Minibinder mutants against a Myxococcus tetratricopeptide repeat protein

A lysine flanked by leucine, valine and isoleucine side chains marked the middle of the site on the target, a tetratricopeptide repeat protein from an unclassified Myxococcus. The binder was a helical minibinder of 81 residues.

Target sequence: MRLEREGQVDRAIDVLTRAIAQAPEAAVLYSKLALILVHQRKDYRRAVELLERAVALEPNHPVFQQNLLKVTGLAAASPGPRKEEKRGLFARLTGRRS

Starting binder: SEEEREESYEPRDVIIAELFLENPDSPEMQKVALRLLQISDLIREEMGPEGSIEEYEEKLLEEAAKLNPELAELLRERLKE

Predicted starting complex, target first:
Amino acid sequence: MRLEREGQVDRAIDVLTRAIAQAPEAAVLYSKLALILVHQRKDYRRAVELLERAVALEPNHPVFQQNLLKVTGLAAASPGPRKEEKRGLFARLTGRRS
Amino acid sequence: SEEEREESYEPRDVIIAELFLENPDSPEMQKVALRLLQISDLIREEMGPEGSIEEYEEKLLEEAAKLNPELAELLRERLKE
């Protein structure tokens, strides 16, 4: 079973967002939401922010550290649009390269 | 691939988060649901790249039963769909 349908991904984001609202100190919730954003939306910048919160809450947790490093690398290696607010300037530049 | 395997684990983690939200009157259930989410990462680390989703589900249920047998039953029912 995968979160491949758009509605299932939106539901998963809503579930984890609501769980975070109820338990904002539970570092694992930020990490789980971040990974969904990475795998389903390729929203690496938001995922980095969430993983930074997980690491700040549990700085000695090796999985959160590993995930932060991995996703930070994905963000740097993926020159496509990272936020809507940037209006896709970077994507236009990369779109002119083969 | 590793990313495809990681995506297979996500629905199971979301189910645990749903159980957390659906039990607002049970602080003990909520605590063990959050703990199980932490344990889920440890299970994947121990299994390594050769582990299967079926093995992951079995280990999740075993760890859930250690934490709270009611959590294990609820999770088992959700995994059946």

All structures and binding effects here came from computation, and none was measured. Each mutant was made from the best design so far, the parent sequence, and its changes were carried forward only if it was predicted to bind better.

1. Evaluated Y9→Q, V32→A, Q38→Y and L74→K. This binder was predicted to bind more strongly than the starting design and became the parent sequence. Only position 38, in helix 2, touched the target steadily: glutamine had packed on target V28 and hydrogen-bonded to E58, whereas tyrosine lay against H61. Binder E6 also gained a salt bridge to target K70. Ring packing may have helped, but no change was isolated.

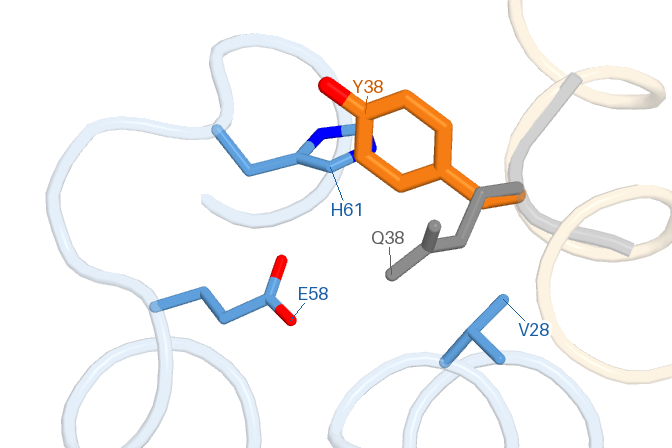
Q38→Y with target V28, E58 and H61, showing the old side chain in gray, the new one in orange and the target's residues in blue. Each close-up shows one of several predicted models, with close polar atoms joined by dashes; the text follows the consensus of the predictions, so the two can differ.

2. The mutant with E6→R, E7→R, A17→P and F20→L showed far poorer predicted binding. In binder helix 1, R6 lost the links to target H39 and K70, although R7 reached H39 and Q40. L20 only grazed target Q22, where phenylalanine had covered A19, Q22 and A23. P17 packed on target V15 and L16, but proline lacks a backbone amide hydrogen and may have strained the helix.

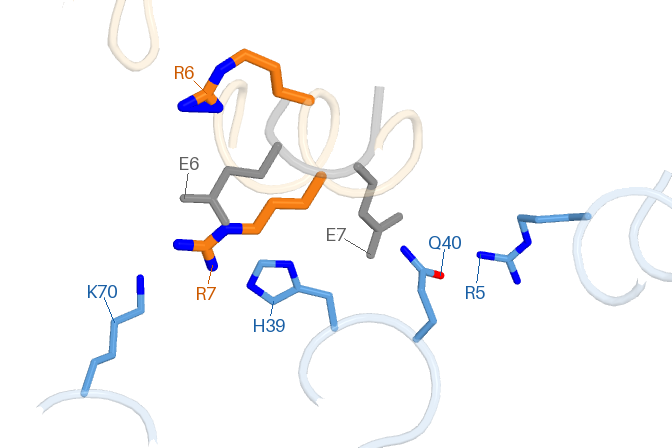
E7→R and E6→R with target R5, H39, Q40 and K70.

3. For this binder, E6→Q, E7→D, F20→Q and E45→D together greatly hindered modelled binding. The binder shifted on the target, and none of the new side chains held a lasting contact. Gone were the bonds from E6 to target H39 and K70, the packing of F20, and the hydrogen bond from E45 to target Q66. The shift obscured which loss mattered.

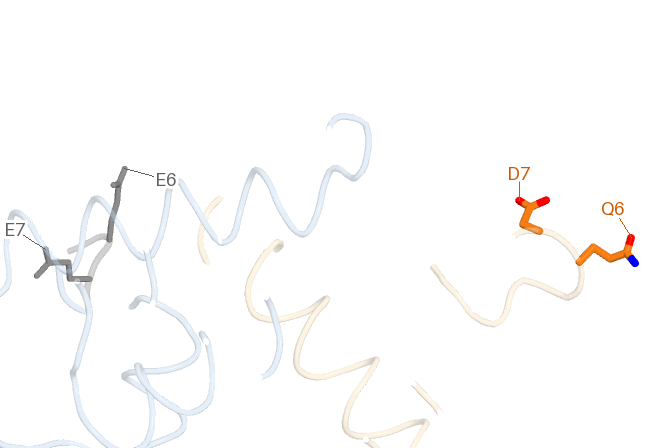
E6→Q and E7→D, with the old binder laid onto the new pose and no target residue close enough to draw.

4. When L21→K, Y38→S, D41→N and R44→Q were applied, predicted binding went down. Leucine in helix 1 had rested on target V15, R18, A19 and Q22; lysine kept only V15 and R18, bringing positive charge beside an arginine. S38 lost target H61, and N41 reduced the salt bridge with target K32 to a hydrogen bond. These losses probably outweighed removing the like charge of binder R44 from beside K32.

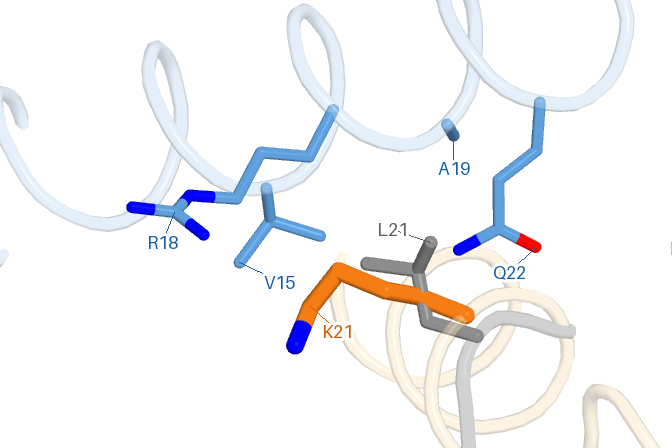
L21→K with target V15, R18, A19 and Q22.

5. Evaluated Q9→A, F20→Y, L42→E and E45→I. This binder was predicted to bind about as strongly as the parent sequence, which was kept. Y20 packed on target A19 alone, I45 gave up the hydrogen bond to target Q66, and positions 9 and 42 stayed off the interface. Binder E6 also lost its salt bridge to target K70, so these polar links looked dispensable.

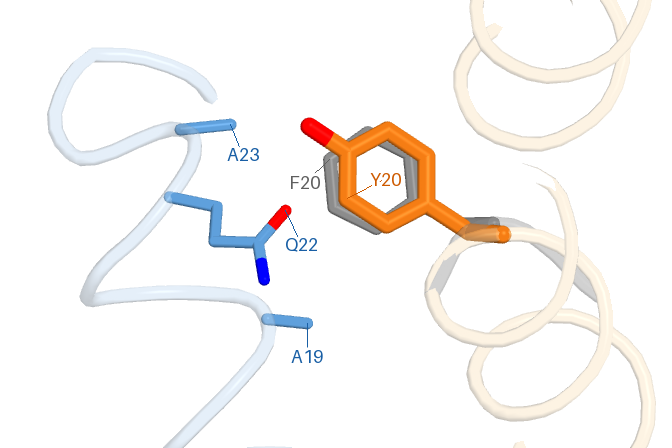
F20→Y with target A19, Q22 and A23.

6. The E18→I, L34→M mutant showed essentially unchanged predicted binding. Methionine in helix 2 covered target A26 and L29 just as leucine had, as expected of a flexible hydrophobic chain of similar size. I18 still packed on target V15 but could not form the salt bridge to R11, apparently at little cost.

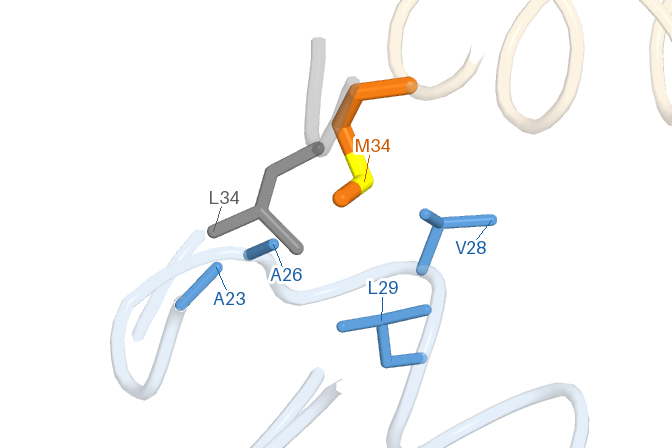
L34→M with target A23, A26, V28 and L29.

7. For this binder, F20→L with L21→H hindered predicted binding. L20 retained only target Q22, adding a backbone hydrogen bond, and H21 retained only R18. Neither now packed on target A19, and position 21 had also left V15. Thinner cover of this hydrophobic patch was the likely cause.

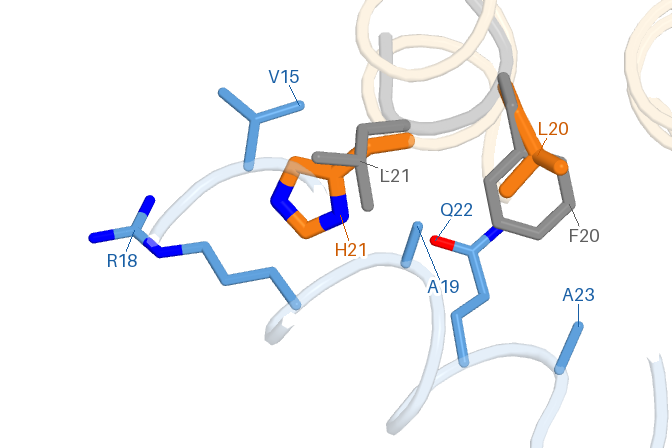
L21→H and F20→L with target V15, R18, A19, Q22 and A23.

8. With E6→R, E45→I, M47→L and Y56→F applied, computed binding stayed about flat. R6 left target H39 and placed a positive charge near K70, while I45 merely brushed target V63. Positions 47 and 56 lay away from the interface. This suggested that E6→R alone had not caused the drop in mutant 2.

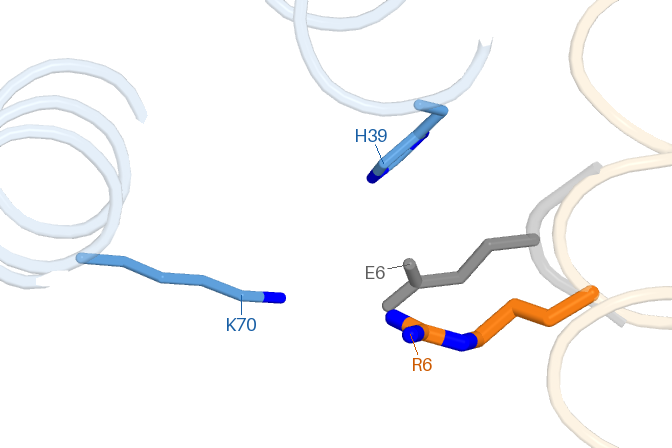
E6→R with target H39 and K70.

9. Evaluated E6→R, V14→T, E45→I and E46→R. Predicted binding roughly matched that of the parent sequence. Threonine, branched like valine, preserved the packing of helix 1 on target A12 and V15, so shape may have sufficed there. R6 leaned on target H39, still near K70. I45 again lost target Q66, and R46 made no steady contact.

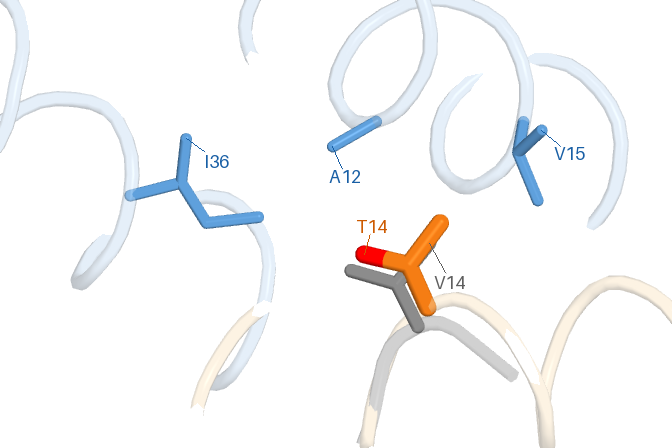
V14→T with target A12, V15 and I36.

10. The mutant carrying E10→I, F20→I, L21→E and E45→D showed much poorer modelled binding. I10 traded a hydrogen bond to target H39 for added packing on L35, while I20 and D45 scarcely reached the target. E21 formed a salt bridge with target R18 but abandoned the leucine's packing. The new charge pair seemingly could not repay the lost hydrophobic contact.

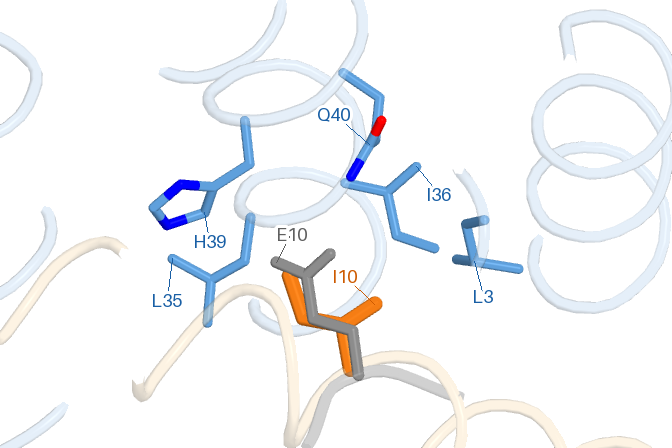
E10→I with target L3, L35, I36, H39 and Q40.

11. For this binder, D13→S with R44→M was predicted to be roughly neutral. Serine replaced the salt bridge to target K32 with a hydrogen bond and still packed against it, while methionine removed a nearby positive charge. A lost attraction and a lost repulsion may have cancelled, or both may have been minor.

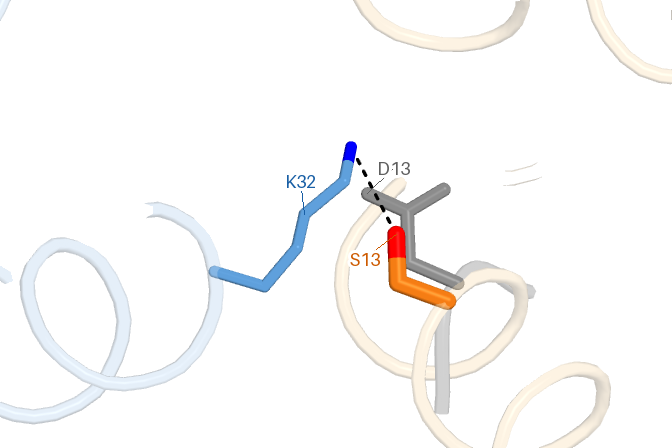
D13→S with target K32.

12. When F20→V and Y38→N were applied, predicted binding stayed about level. V20 exchanged the ring's packing for a backbone hydrogen bond to target Q22, and N38 hydrogen-bonded to target H61 instead of packing on it. Binder Q30 also bonded to Q22. Polar contacts may have compensated; neither aromatic ring appeared indispensable.

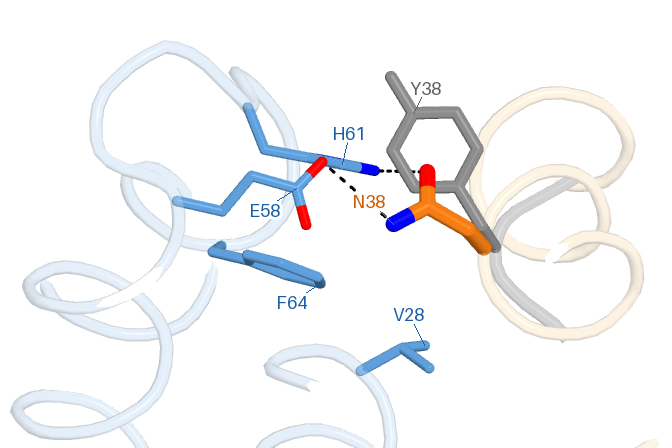
Y38→N with target V28, E58, H61 and F64.

13. Evaluated I39→A and K80→A. This binder was predicted to bind more strongly and became the new parent sequence. Neither position, in helices 2 and 4, held a target contact before or after, and binder L37 lost its packing on target K32. These contacts did not explain the gain. Alanine favors helices, so an effect on the binder's own fold was possible.

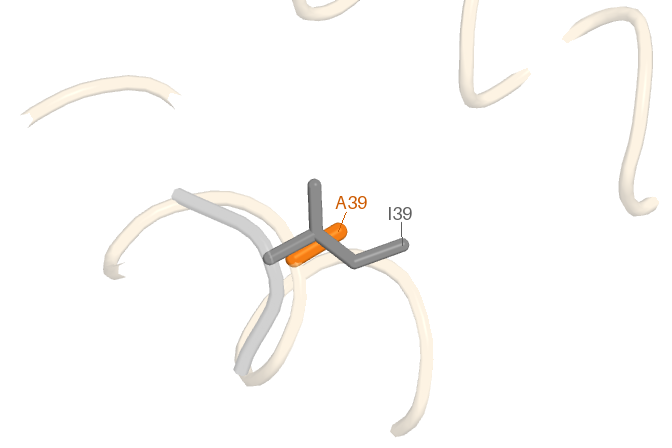
I39→A, with no target residue close enough to draw.

14. The E10→L, E18→A mutant showed little change in predicted binding. L10 packed on target L35, I36 and H39, a largely hydrophobic surface, but lost the hydrogen bond to H39. A18 gave up the salt bridge to target R11 and most contact with V15. As in mutant 6, that bridge seemed expendable.

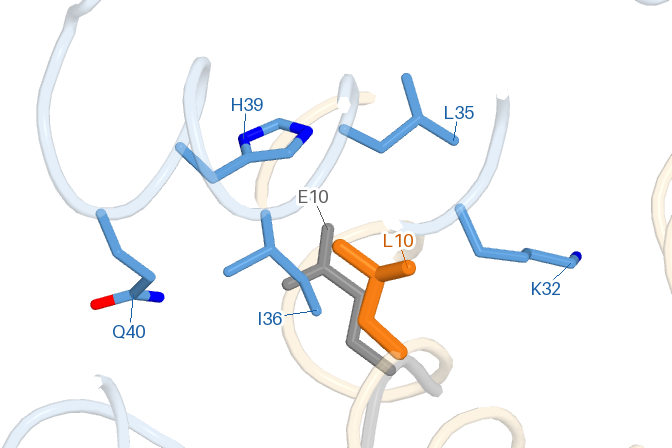
E10→L with target K32, L35, I36, H39 and Q40.

15. For this binder, L79→I with E81→Q was about neutral for computed binding. Both were conservative changes at the binder's C-terminal end, clear of the target before and after. Binder V14 lost its packing on target V15 without evident penalty.

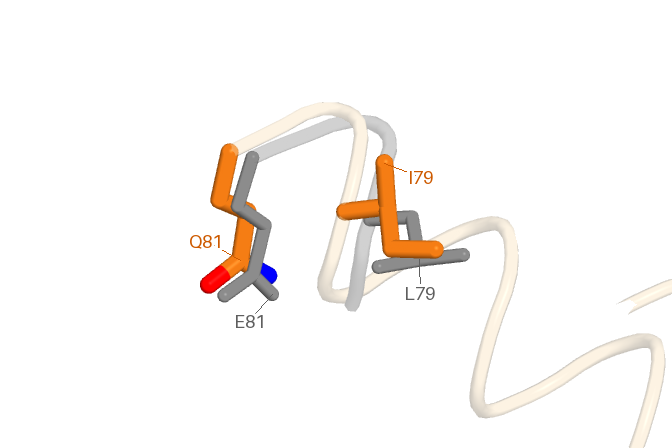
L79→I and E81→Q, with no target residue close enough to draw.

16. With E6→R and E46→R applied, predicted binding stayed about flat. R6 kept both the hydrogen bond and the packing on target H39, but turned the salt bridge with K70 into a meeting of like charges. R46 stayed off the interface. The charge at position 6 again appeared to matter little.

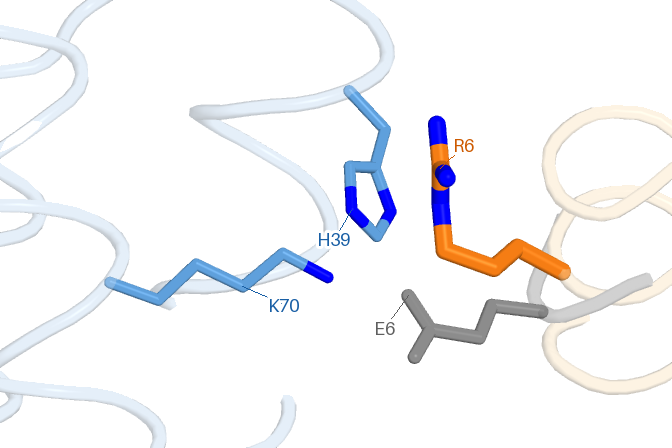
E6→R with target H39 and K70.

17. Evaluated E6→Q, L34→V, Y38→F and E45→R. This binder was predicted to bind more weakly than the parent sequence. In that parent, Y38 packed on target V28, E58, H61 and F64 and hydrogen-bonded to E58 and the A27 backbone. Phenylalanine, lacking the hydroxyl, kept only H61. The shorter V34 lost target L29, Q6 merely packed on H39, and R45 rested on V63. The losses at 34 and 38 were plausible causes, though neither was isolated.

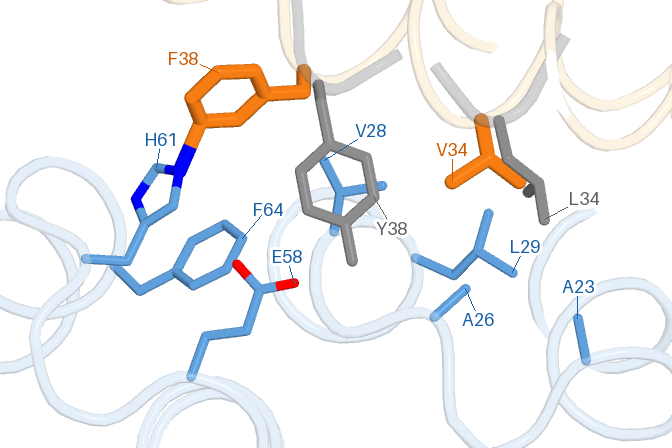
Y38→F and L34→V with target A23, A26, V28, L29, E58, H61 and F64.

18. The mutant with E10→R, D13→Y, L34→H and E45→R showed far poorer predicted binding. R10 left target H39 for A12, I36 and Q40, and Y13 packed on target K32 and I36 without the salt bridge. H34 lost target L29, and R45 hardly touched V63. Removing acids and adding arginines probably suited this lysine-bearing face badly, and the lost packing may have added to the cost.

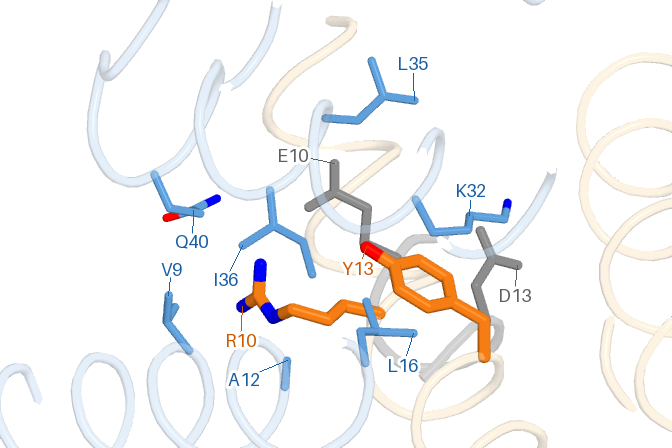
E10→R and D13→Y with target V9, A12, L16, K32, L35, I36 and Q40.

The best design overall was mutant 13, predicted to bind better than the start and modelled with a confident interface. It carried Y9→Q, V32→A, Q38→Y, I39→A, L74→K and K80→A.

Final binder: SEEEREESQEPRDVIIAELFLENPDSPEMQKAALRLLYASDLIREEMGPEGSIEEYEEKLLEEAAKLNPELAEKLRERLAE

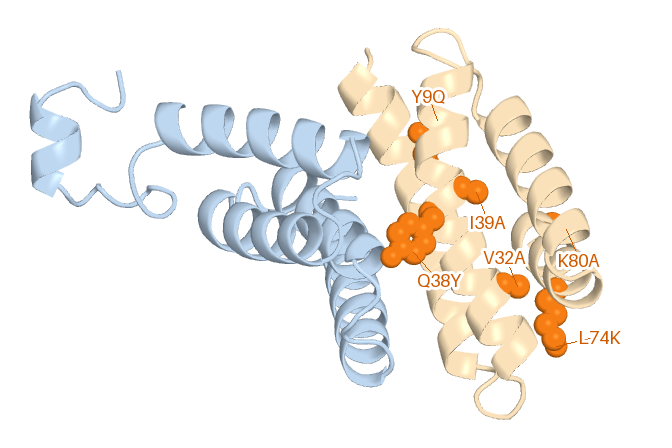
The whole final complex, with the target in pale blue, the binder in pale orange and side chains differing from the start as orange spheres.

The predictions favored hydrophobic packing from binder helices 1 and 2, although every inference came from combined changes. Position 21 did best as leucine against target V15, R18 and A19, and position 34 as leucine or methionine reaching target A26 and L29. Tyrosine at 38 offered both a ring and a hydroxyl to target E58 and H61, though asparagine was tolerated. Phenylalanine at 20 covered target A19, Q22 and A23, but tyrosine and valine were also accepted.

Around target K32, the predictions favored aspartate at binder 41 and aspartate or serine at 13. Glutamate or leucine suited position 10, while the salt bridges from binder E6 and E18 appeared optional. The changes to avoid were polar or charged residues at 21 and replacements at 34 that fell short of target L29. Proline at 17, changes at 7, arginine at 10, tyrosine at 13, and aspartate or arginine at 45 also appeared only in mutants predicted to bind more weakly.